Side-chain changes in a minibinder against an anti-sigma factor antagonist

Our target is an anti-sigma factor antagonist from Quadrisphaera, with this sequence: MRRPLDVDLHRNDENDEVEVLHLIGDLDLQSAPELRGWSSELLAEPADGGERATVVVVDLTDVPFVDSTGVGALLSVRREVRARGGELVLAGPSPELRHLLGSLGLPAVLRVYDTRDDAVAHLRQPDVSS

We start from this 72-residue minibinder: SSEERRKAIYEFVVDKMPDEAIYNFLEVLYNNDEKAYRKLVKRLREIIEESDDPETIRMARLLIEFVKELRQ

Predicted starting complex, target first:
């Protein structure tokens, strides 16, 4: 059975400067275009005229497989978020994905947290964003 | 330091280059892919010849040397 990528974007209940991009399913050649399409949603003005979140946490807890195409899509979304002054971080990667990122040297540009809650907790500090 | 240089090189690719360059860079890192290497270096040489921004030229040269050393 094919499992498409499901994407859920929501503002964090505890810190409204944070949005969580929750991914469910594999991140690969077939799903990468869908993830890249979410860049426009991340850049959109809030419908109620409120402030845009300054940090996007990509929650990978439910992503069992990521290949190099998937990593490229994450980096592309990161570039778009950073272009508007925001920041993108990763949370909950599998041990295999964390090892892959490390072997590629990507922690130099991708901050990785063990869990979504860890990422949100770290981002509450006043000097994190600047 | 060499770690600061590496971070700057990665940020240049990821933040300043088009998607194709990001994917070619990852293919070089992940598979040592010769076709991706040649495409990336060709694009970077074009940037060096066409850009009037000294920092962009400098970073493109550093990236060429970085990926060349990975293939040794």
């Amino acid at each position: 059975m094919r499992r498409p990528l499901d994407v859920d974007l929501h503002r964090n209940d505890e810190n409204d400067e944070v949005e969580v991009l929750h991914l469910i399913g594999d991140l690969d050649l077939q799903s990468a275009p869908e993830l890249r399409g979410w860049s426009s949603e991340l850049l959109a003005e809030p419908a109620d005229g409120g402030e845009r979140a300054t940090v996007v946490v990509v929650d990978l807890t439910d992503v069992p497989f990521v290949d190099s195409t998937g990593v490229g899509a994450l980096l592309s979304v990161r570039r778009e978020v950073r272009a508007r002054g925001g920041e993108l971080v990763l949370a909950g990667p599998s041990p295999e994905l964390r090892h892959l990122l490390g072997s590629l040297g990507l922690p130099a540009v991708l901050r990785v947290y063990d869990t979504r809650d860890d990422a949100v907790a770290h981002l509450r500090q006043p000097d994190v964003s600047s | 330091s060499s770690e600061e240089r590496r971070k700057a090189i990665y940020e240049f690719v990821v933040d300043k280059m088009p998607d194709e360059a990001i994917y070619n860079f990852l293919e070089v890192l992940y598979n040592n892919d010769e076709k991706a290497y040649r495409k990336l270096v060709k694009r970077l040489r074009e940037i060096i010849e066409e850009s009037d921004d000294p920092e962009t030229i400098r970073m493109a040269r550093l990236l060429i040397e970085f990926v060349k050393e990975l293939r040794q």

Every structure and outcome here is a computed prediction, and no binding has been measured.

The first variant is Tyr10→Val, in the binder's first helix. The tyrosine hydrogen-bonds to the backbone of target Leu104 and lies against Gly105, Leu106 and Val109. The result is a predicted loss. Valine still meets Leu106 and Val109, but it has neither the hydroxyl nor the reach for that backbone bond, which probably matters.

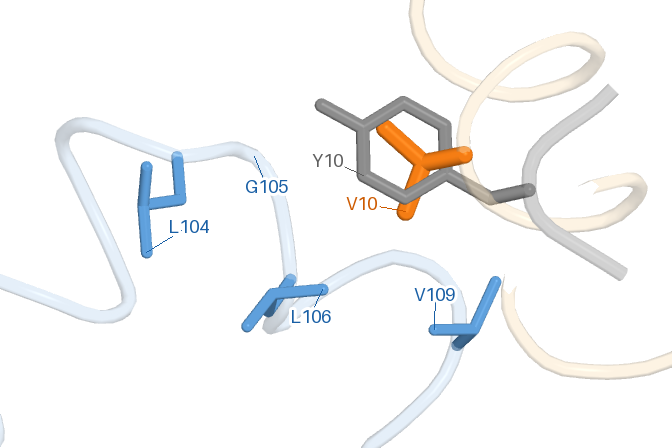
Tyr10→Val, with the old side chain in gray, the new one in orange, and target Leu104, Gly105, Leu106 and Val109 in blue. Throughout, dashed lines are the polar contacts of just the one model drawn; the text follows the consensus of the predictions, so the two can differ.

Next come Glu11→Met and Asp15→Tyr, on the same helix. Glu11 only grazes target Arg82 and Val109, while Asp15 forms salt bridges with Arg78 and Arg82. Together they bring a large predicted loss, and the binder can no longer be placed reliably. Removing negative charge beside the arginines is a plausible cause, though we cannot separate the mutations.

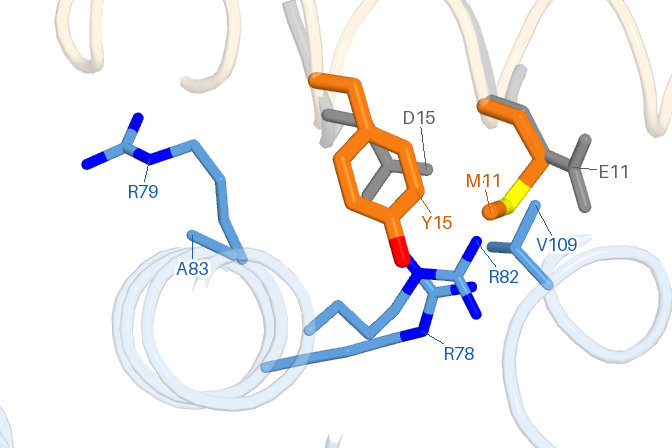
Glu11→Met and Asp15→Tyr, laid onto the earlier pose near target Arg78, Arg79, Arg82 and Val109.

Now we pair Val14→Ala with Asn31→Gly. Val14, in the first helix, rests against target Leu75 and Val109, and Asn31 sits in a loop without lasting target contact. This is a predicted gain, and the variant becomes the current lead. Alanine just brushes target Leu75, Arg78 and Arg79, and glycine finds no partner. A smaller side chain may let the helix settle, or glycine may relax the loop; the contacts do not decide it.

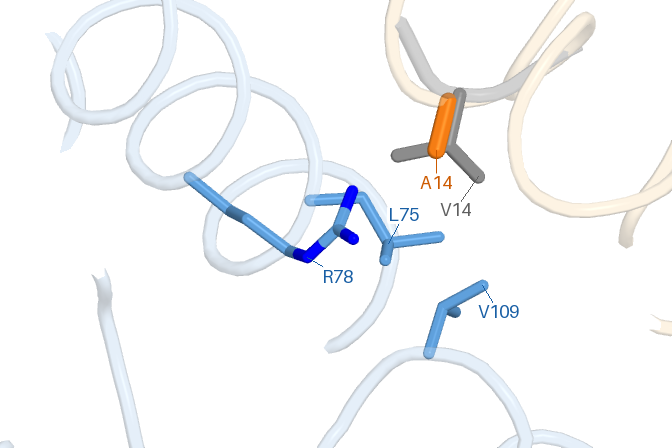
Val14→Ala beside target Leu75, Arg78 and Val109.

Tyr23→Gln takes us to the binder's second helix, where the tyrosine now only skims target Thr69. We get a predicted gain and carry the mutation forward. Glutamine hydrogen-bonds to the backbone of target Ser68, so the benefit likely comes from trading an underused ring for a flexible amide with a polar partner.

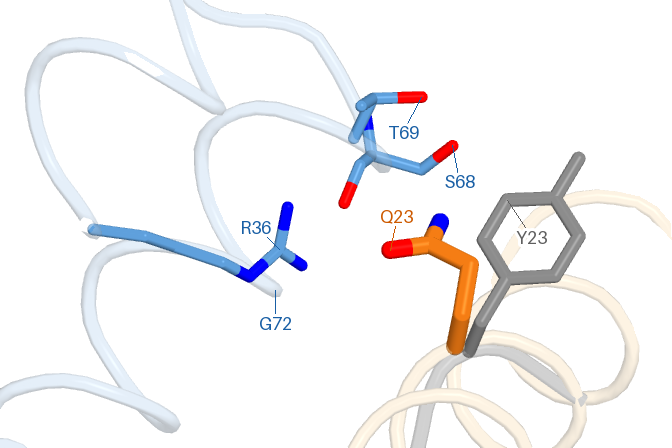
Tyr23→Gln with target Arg36, Ser68, Thr69 and Gly72.

In the binder's fourth helix, Phe66→Tyr alters a residue that makes no regular contact with the target. The prediction is essentially unchanged, and we keep phenylalanine. Tyrosine does not engage the target either, so its hydroxyl presumably has nothing to add.

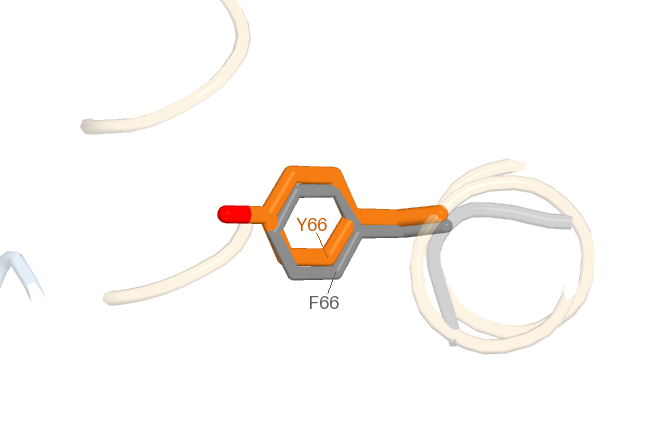
Phe66→Tyr, with no target residue near enough to draw.

We return to Tyr10→Val, this time in the current lead, where the ring bonds to the backbone of target Leu104 and covers Gly105 and Leu106. Here the predicted loss is large. Valine reaches only target Val109, and binder Leu26 comes away from target Leu106. The short side chain seems unable to hold this edge of the site.

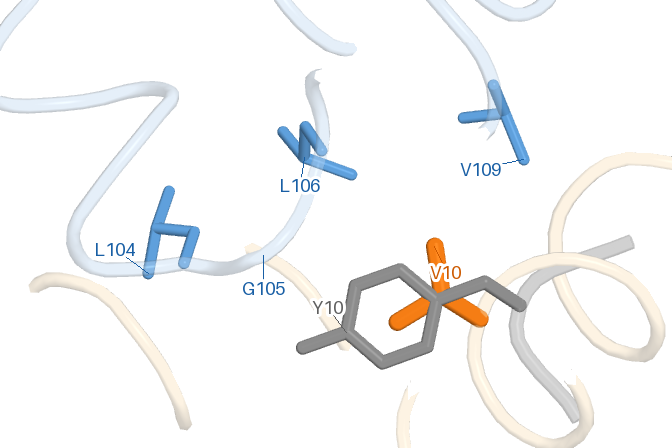
Tyr10→Val in the current lead, near target Leu104, Gly105, Leu106 and Val109.

Consider Glu27→Tyr with Gly31→Tyr. Glu27, on the second helix, lightly contacts target Ser68, and the loop glycine has no stable partner. The variant comes out about level in the prediction, so neither mutation stays. Tyr27 leans on Ser68 and Tyr31 grazes it, but a small polar serine probably offers these rings little surface to bury.

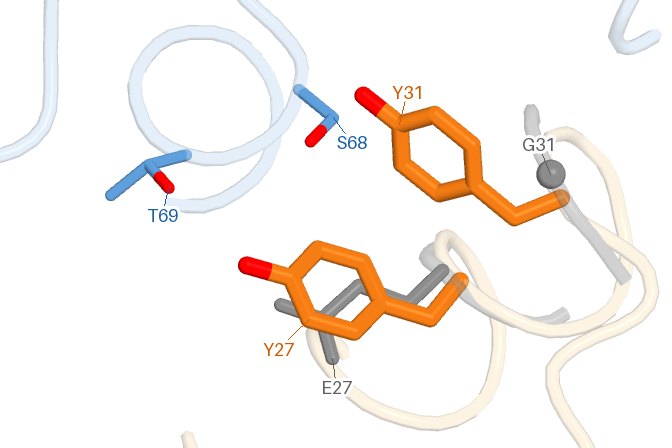
Glu27→Tyr and Gly31→Tyr beside target Ser68 and Thr69.

Leu29→Tyr changes a second-helix residue that just reaches target Leu104. A large predicted loss follows. The tyrosine lies against Leu104 and hydrogen-bonds to the backbone of target Ser103, while binder Tyr30 bonds to that of target Leu100. However, binder Glu11 and Leu26 lose target Val109 and Leu106, respectively. The new bonds may come at the price of a poorer fit overall.

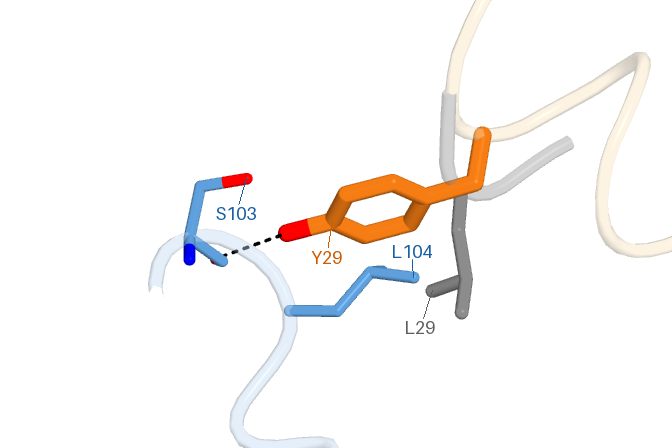
Leu29→Tyr next to target Ser103 and Leu104.

With Leu26→Tyr we reach the middle of the second helix, where leucine nestles among target Val71, Leu75 and Leu106. This gives a large predicted loss. Tyrosine keeps Val71 and Leu75 but exchanges Leu106 for Ser68 and Leu104. Binder Tyr10 also loses its backbone bond, and binder Asp15 its salt bridge to target Arg82. The ring appears too bulky for this hydrophobic patch, shifting the interface around it.

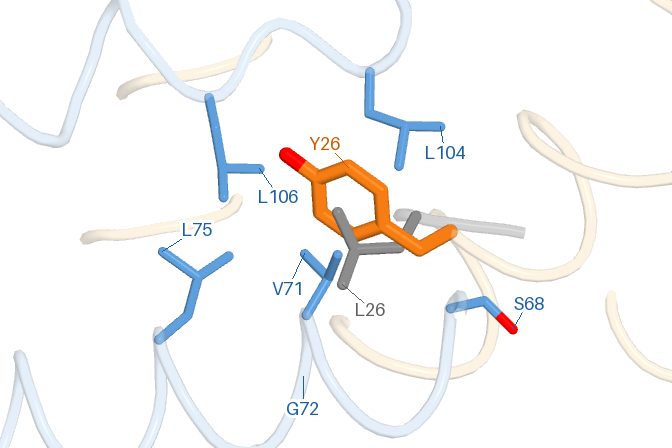
Leu26→Tyr among target Ser68, Val71, Gly72, Leu75, Leu104 and Leu106.

Asp19→Ser lies near the start of that helix. The aspartate makes salt bridges with target Arg36 and Arg79 and a hydrogen bond with Ser76. The prediction hardly moves, and the current lead stands. Serine holds no lasting contact, and binder Ile22 and Leu26 lose target Leu75 and Leu106. Meanwhile, binder Tyr10 gains target Ala108, and the backbone of binder Ala14 bonds to target Arg79. These may compensate, or the salt bridges may be worth little in competition with water.

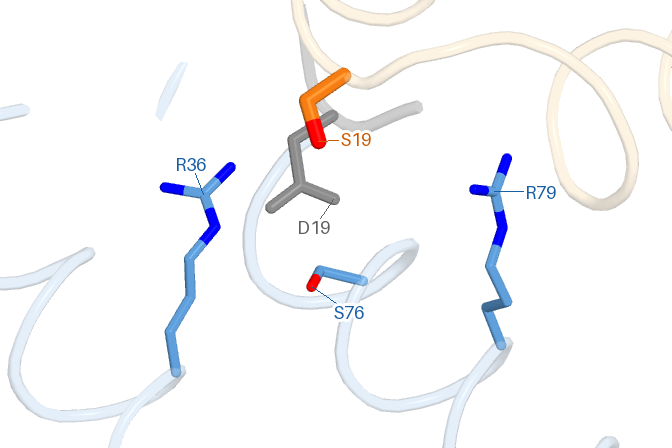
Asp19→Ser facing target Arg36, Ser76 and Arg79.

Back on the first helix, Ala14→Arg replaces a residue in light contact with target Leu75, Arg78 and Arg79. We see a large predicted loss. The binder adopts a different pose, with the arginine merely brushing target Gly105. A long, positive side chain probably cannot be accommodated so near the target's own arginines.

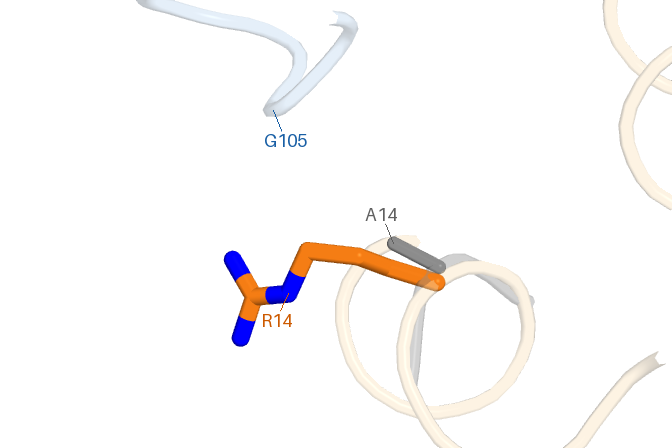
Ala14→Arg near target Gly105, with the old binder laid onto the new pose.

The next variant combines Asp15→Pro and Leu29→Asn. Asp15 pairs with target Arg78 and Arg82, and Leu29 sits at the fringe of target Leu104. The outcome is a large predicted loss, with no dependable pose to inspect. Proline removes the charge and tends to disrupt a helix, making it the likelier culprit, although asparagine may contribute.

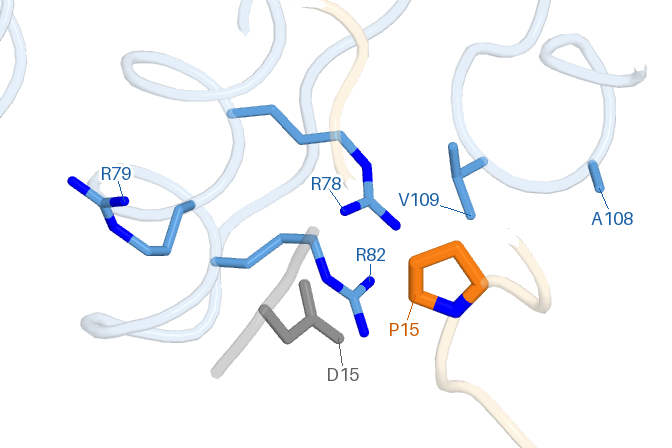
Asp15→Pro, laid onto the earlier pose near target Arg78, Arg79 and Arg82.

Now take Tyr10→Lys with Lys68→Arg. Tyr10 has its bond to the target's Leu104 backbone and its contacts with Gly105 and Leu106; binder Lys68, in the fourth helix, has no consistent target partner. Again the predicted loss is large. Lys10 retains only Gly105, and Arg68 stays unengaged. Binder Asp19 and Leu26 also let go of target Arg36 and Leu106. The missing tyrosine is the probable cause, in line with the valine variants.

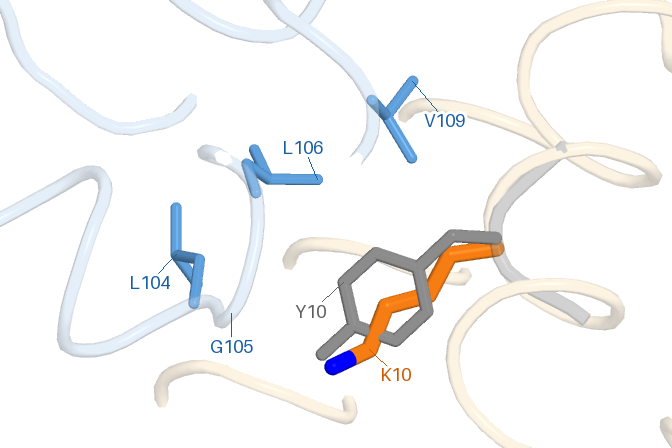
Tyr10→Lys against target Leu104, Gly105, Leu106 and Val109.

Arg6→Phe and Asp15→Asn both sit in the first helix. Arg6 skims target Leu104 and Gly105, while Asp15 bridges to Arg78 and Arg82. This pair yields a predicted loss. Phenylalanine settles on target Gly105 and Ala108, and asparagine keeps just a hydrogen bond to Arg78. Other contacts rearrange: binder Glu11 pairs with Arg78, while binder Gln23 loses its backbone bond. A neutral amide may be a poor substitute for the charge, but the new ring could also be responsible.

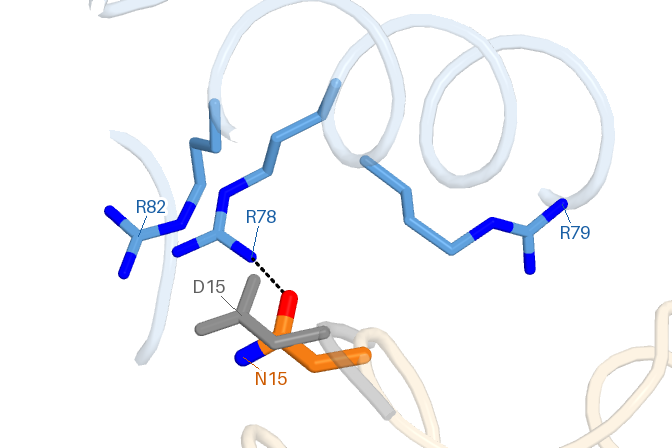
Asp15→Asn beside target Arg78, Arg79 and Arg82.

At opposite ends of the second helix we have Asp19→Trp and Tyr30→Ser. Asp19 engages target Arg36, Ser76 and Arg79, and Tyr30 covers target Leu100 and Leu104. The variant shows a predicted loss. Tryptophan lies across target Arg36, Gly72 and Ala73, serine only grazes target Ser68 and Leu104, and binder Gln23 loses its backbone bond. Since Asp19 was replaceable by serine, tryptophan's bulk or the reduced hydrophobic cover at position 30 seems a better explanation than lost charge.

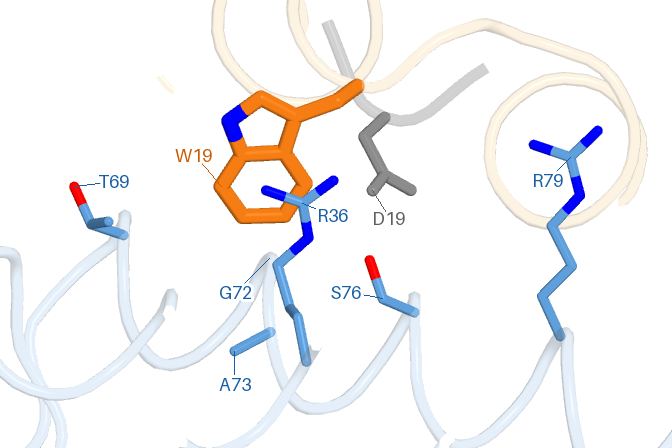
Asp19→Trp with target Arg36, Gly72, Ala73, Ser76 and Arg79.

Then come Glu11→Arg and Tyr30→Leu. In the current lead, Glu11 rests on target Val109, and Tyr30 on Leu100 and Leu104. The result is a predicted gain, and both mutations are kept. Leucine contacts Leu104, arginine retains Val109, and binder Ala14 now meets Val109 as well. Arg11 also lies close to target Arg78 and Arg82, which should be repulsive. Snugger hydrophobic packing may outweigh that, but neither mutation can claim the credit alone.

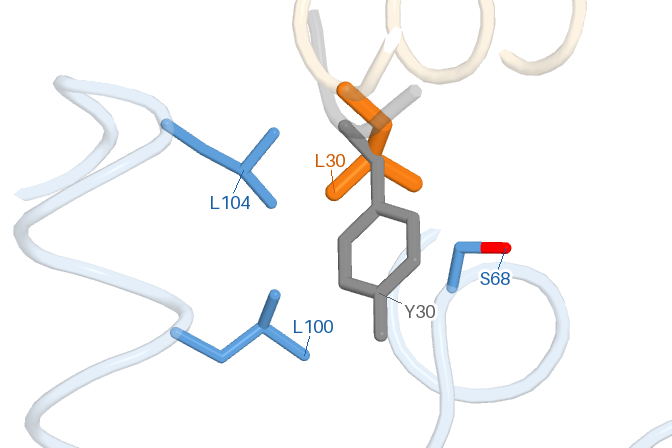
Tyr30→Leu near target Ser68, Leu100 and Leu104.

We turn to Lys7→Val with Leu26→Phe. Lys7, on the first helix, has slight contact with target Ala108, and Leu26 occupies the target's Val71, Leu75 and Leu106 patch. These produce a large predicted loss. Valine sits against Ala108 and phenylalanine keeps the leucine's partners, yet binder Tyr10 loses target Leu106 and binder Gln23 its backbone bond. As with tyrosine, a ring at position 26 may push its neighbours out of place, though valine's share is unknown.

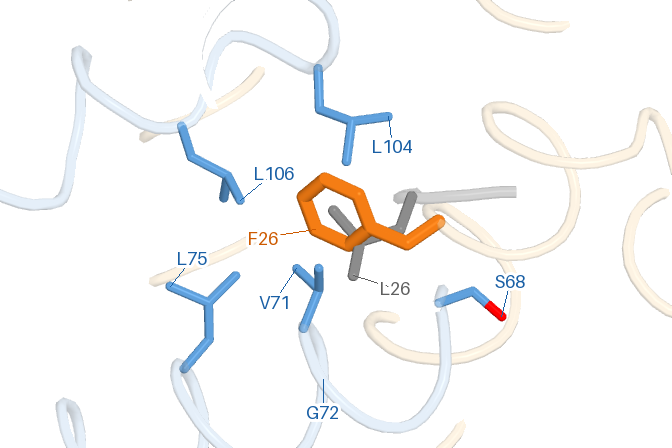
Leu26→Phe among target Ser68, Val71, Gly72, Leu75, Leu104 and Leu106.

Another variant joins Arg6→Leu to Asp19→Val. Arg6 brushes target Gly105, and Asp19 has its polar links to target Arg36, Ser76 and Arg79. The predicted loss is large, and no trustworthy placement emerges, so contacts cannot explain it. Branched, nonpolar valine may suit the start of a helix less well than aspartate or serine, but we cannot exclude the leucine.

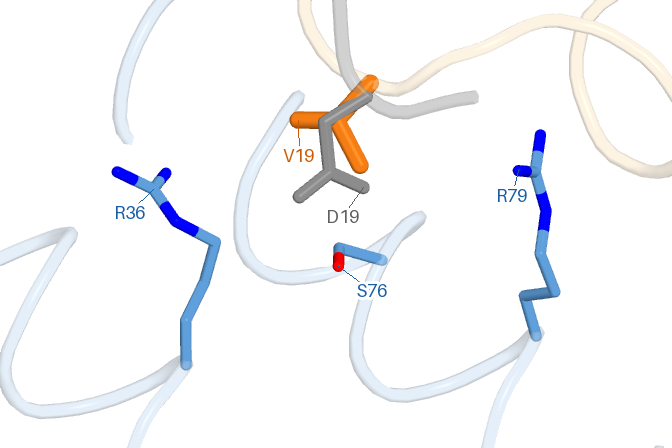
Asp19→Val with target Arg36, Ser76 and Arg79.

Now consider Tyr10→His with Ile22→Leu. Tyr10 bonds to the backbone of target Leu104 and lies along Leu104, Gly105 and Leu106; Ile22, on the second helix, contacts target Leu75. This brings a large predicted loss. Leu22 still meets Leu75, and histidine preserves the hydrogen bond but otherwise touches only Gly105. That suggests tyrosine's broad packing matters beyond the bond itself, although the mutation at 22 may play a part.

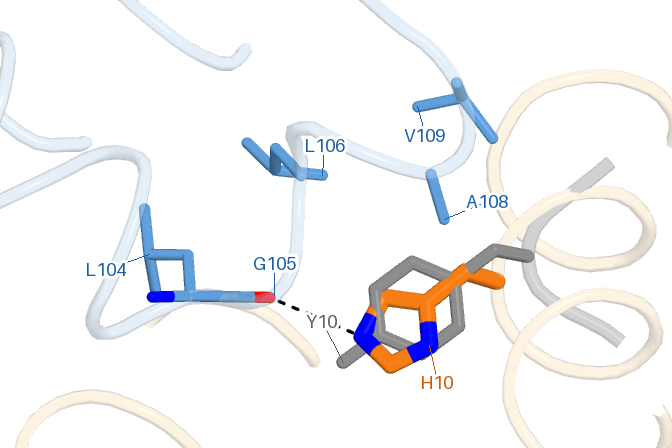
Tyr10→His beside target Leu104, Gly105, Leu106, Ala108 and Val109.

The best design overall carries Glu11→Arg, Val14→Ala, Tyr23→Gln, Tyr30→Leu and Asn31→Gly. It represents a large predicted gain over the start, with a confidently modelled interface, and its sequence is: SSEERRKAIYRFVADKMPDEAIQNFLEVLLGNDEKAYRKLVKRLREIIEESDDPETIRMARLLIEFVKELRQ

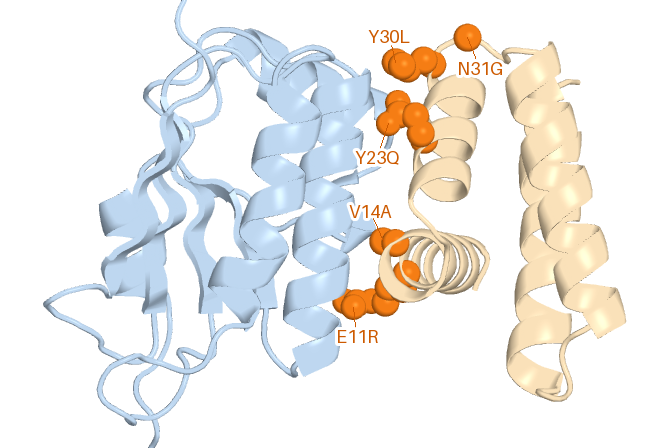
The final complex, with the target in pale blue, the binder in pale orange and the side chains that differ from the start as orange spheres.

So what does this target want from a binder? The predictions favor tyrosine at binder position 10, both bonding to the target's Leu104 backbone and covering Gly105 and Leu106. They favor leucine at 26, sized for the patch of target Val71, Leu75 and Leu106, and glutamine at 23 for the backbone of target Ser68. Aspartate at 15, facing target Arg78 and Arg82, also appears important, though it is only ever changed alongside another residue. With the same caution, they favor a small residue at 14 and leucine at 30, against target Leu104.

On the binder, the predictions argue against aromatic rings at 26, tyrosine at 29, arginine at 14, and giving up either Tyr10 or the charge at 15. Position 19 accepts a small polar residue, whereas variants carrying valine or tryptophan there fare worse. A new contact counts for little in these predictions when the side chain that makes it unsettles the rest of the interface.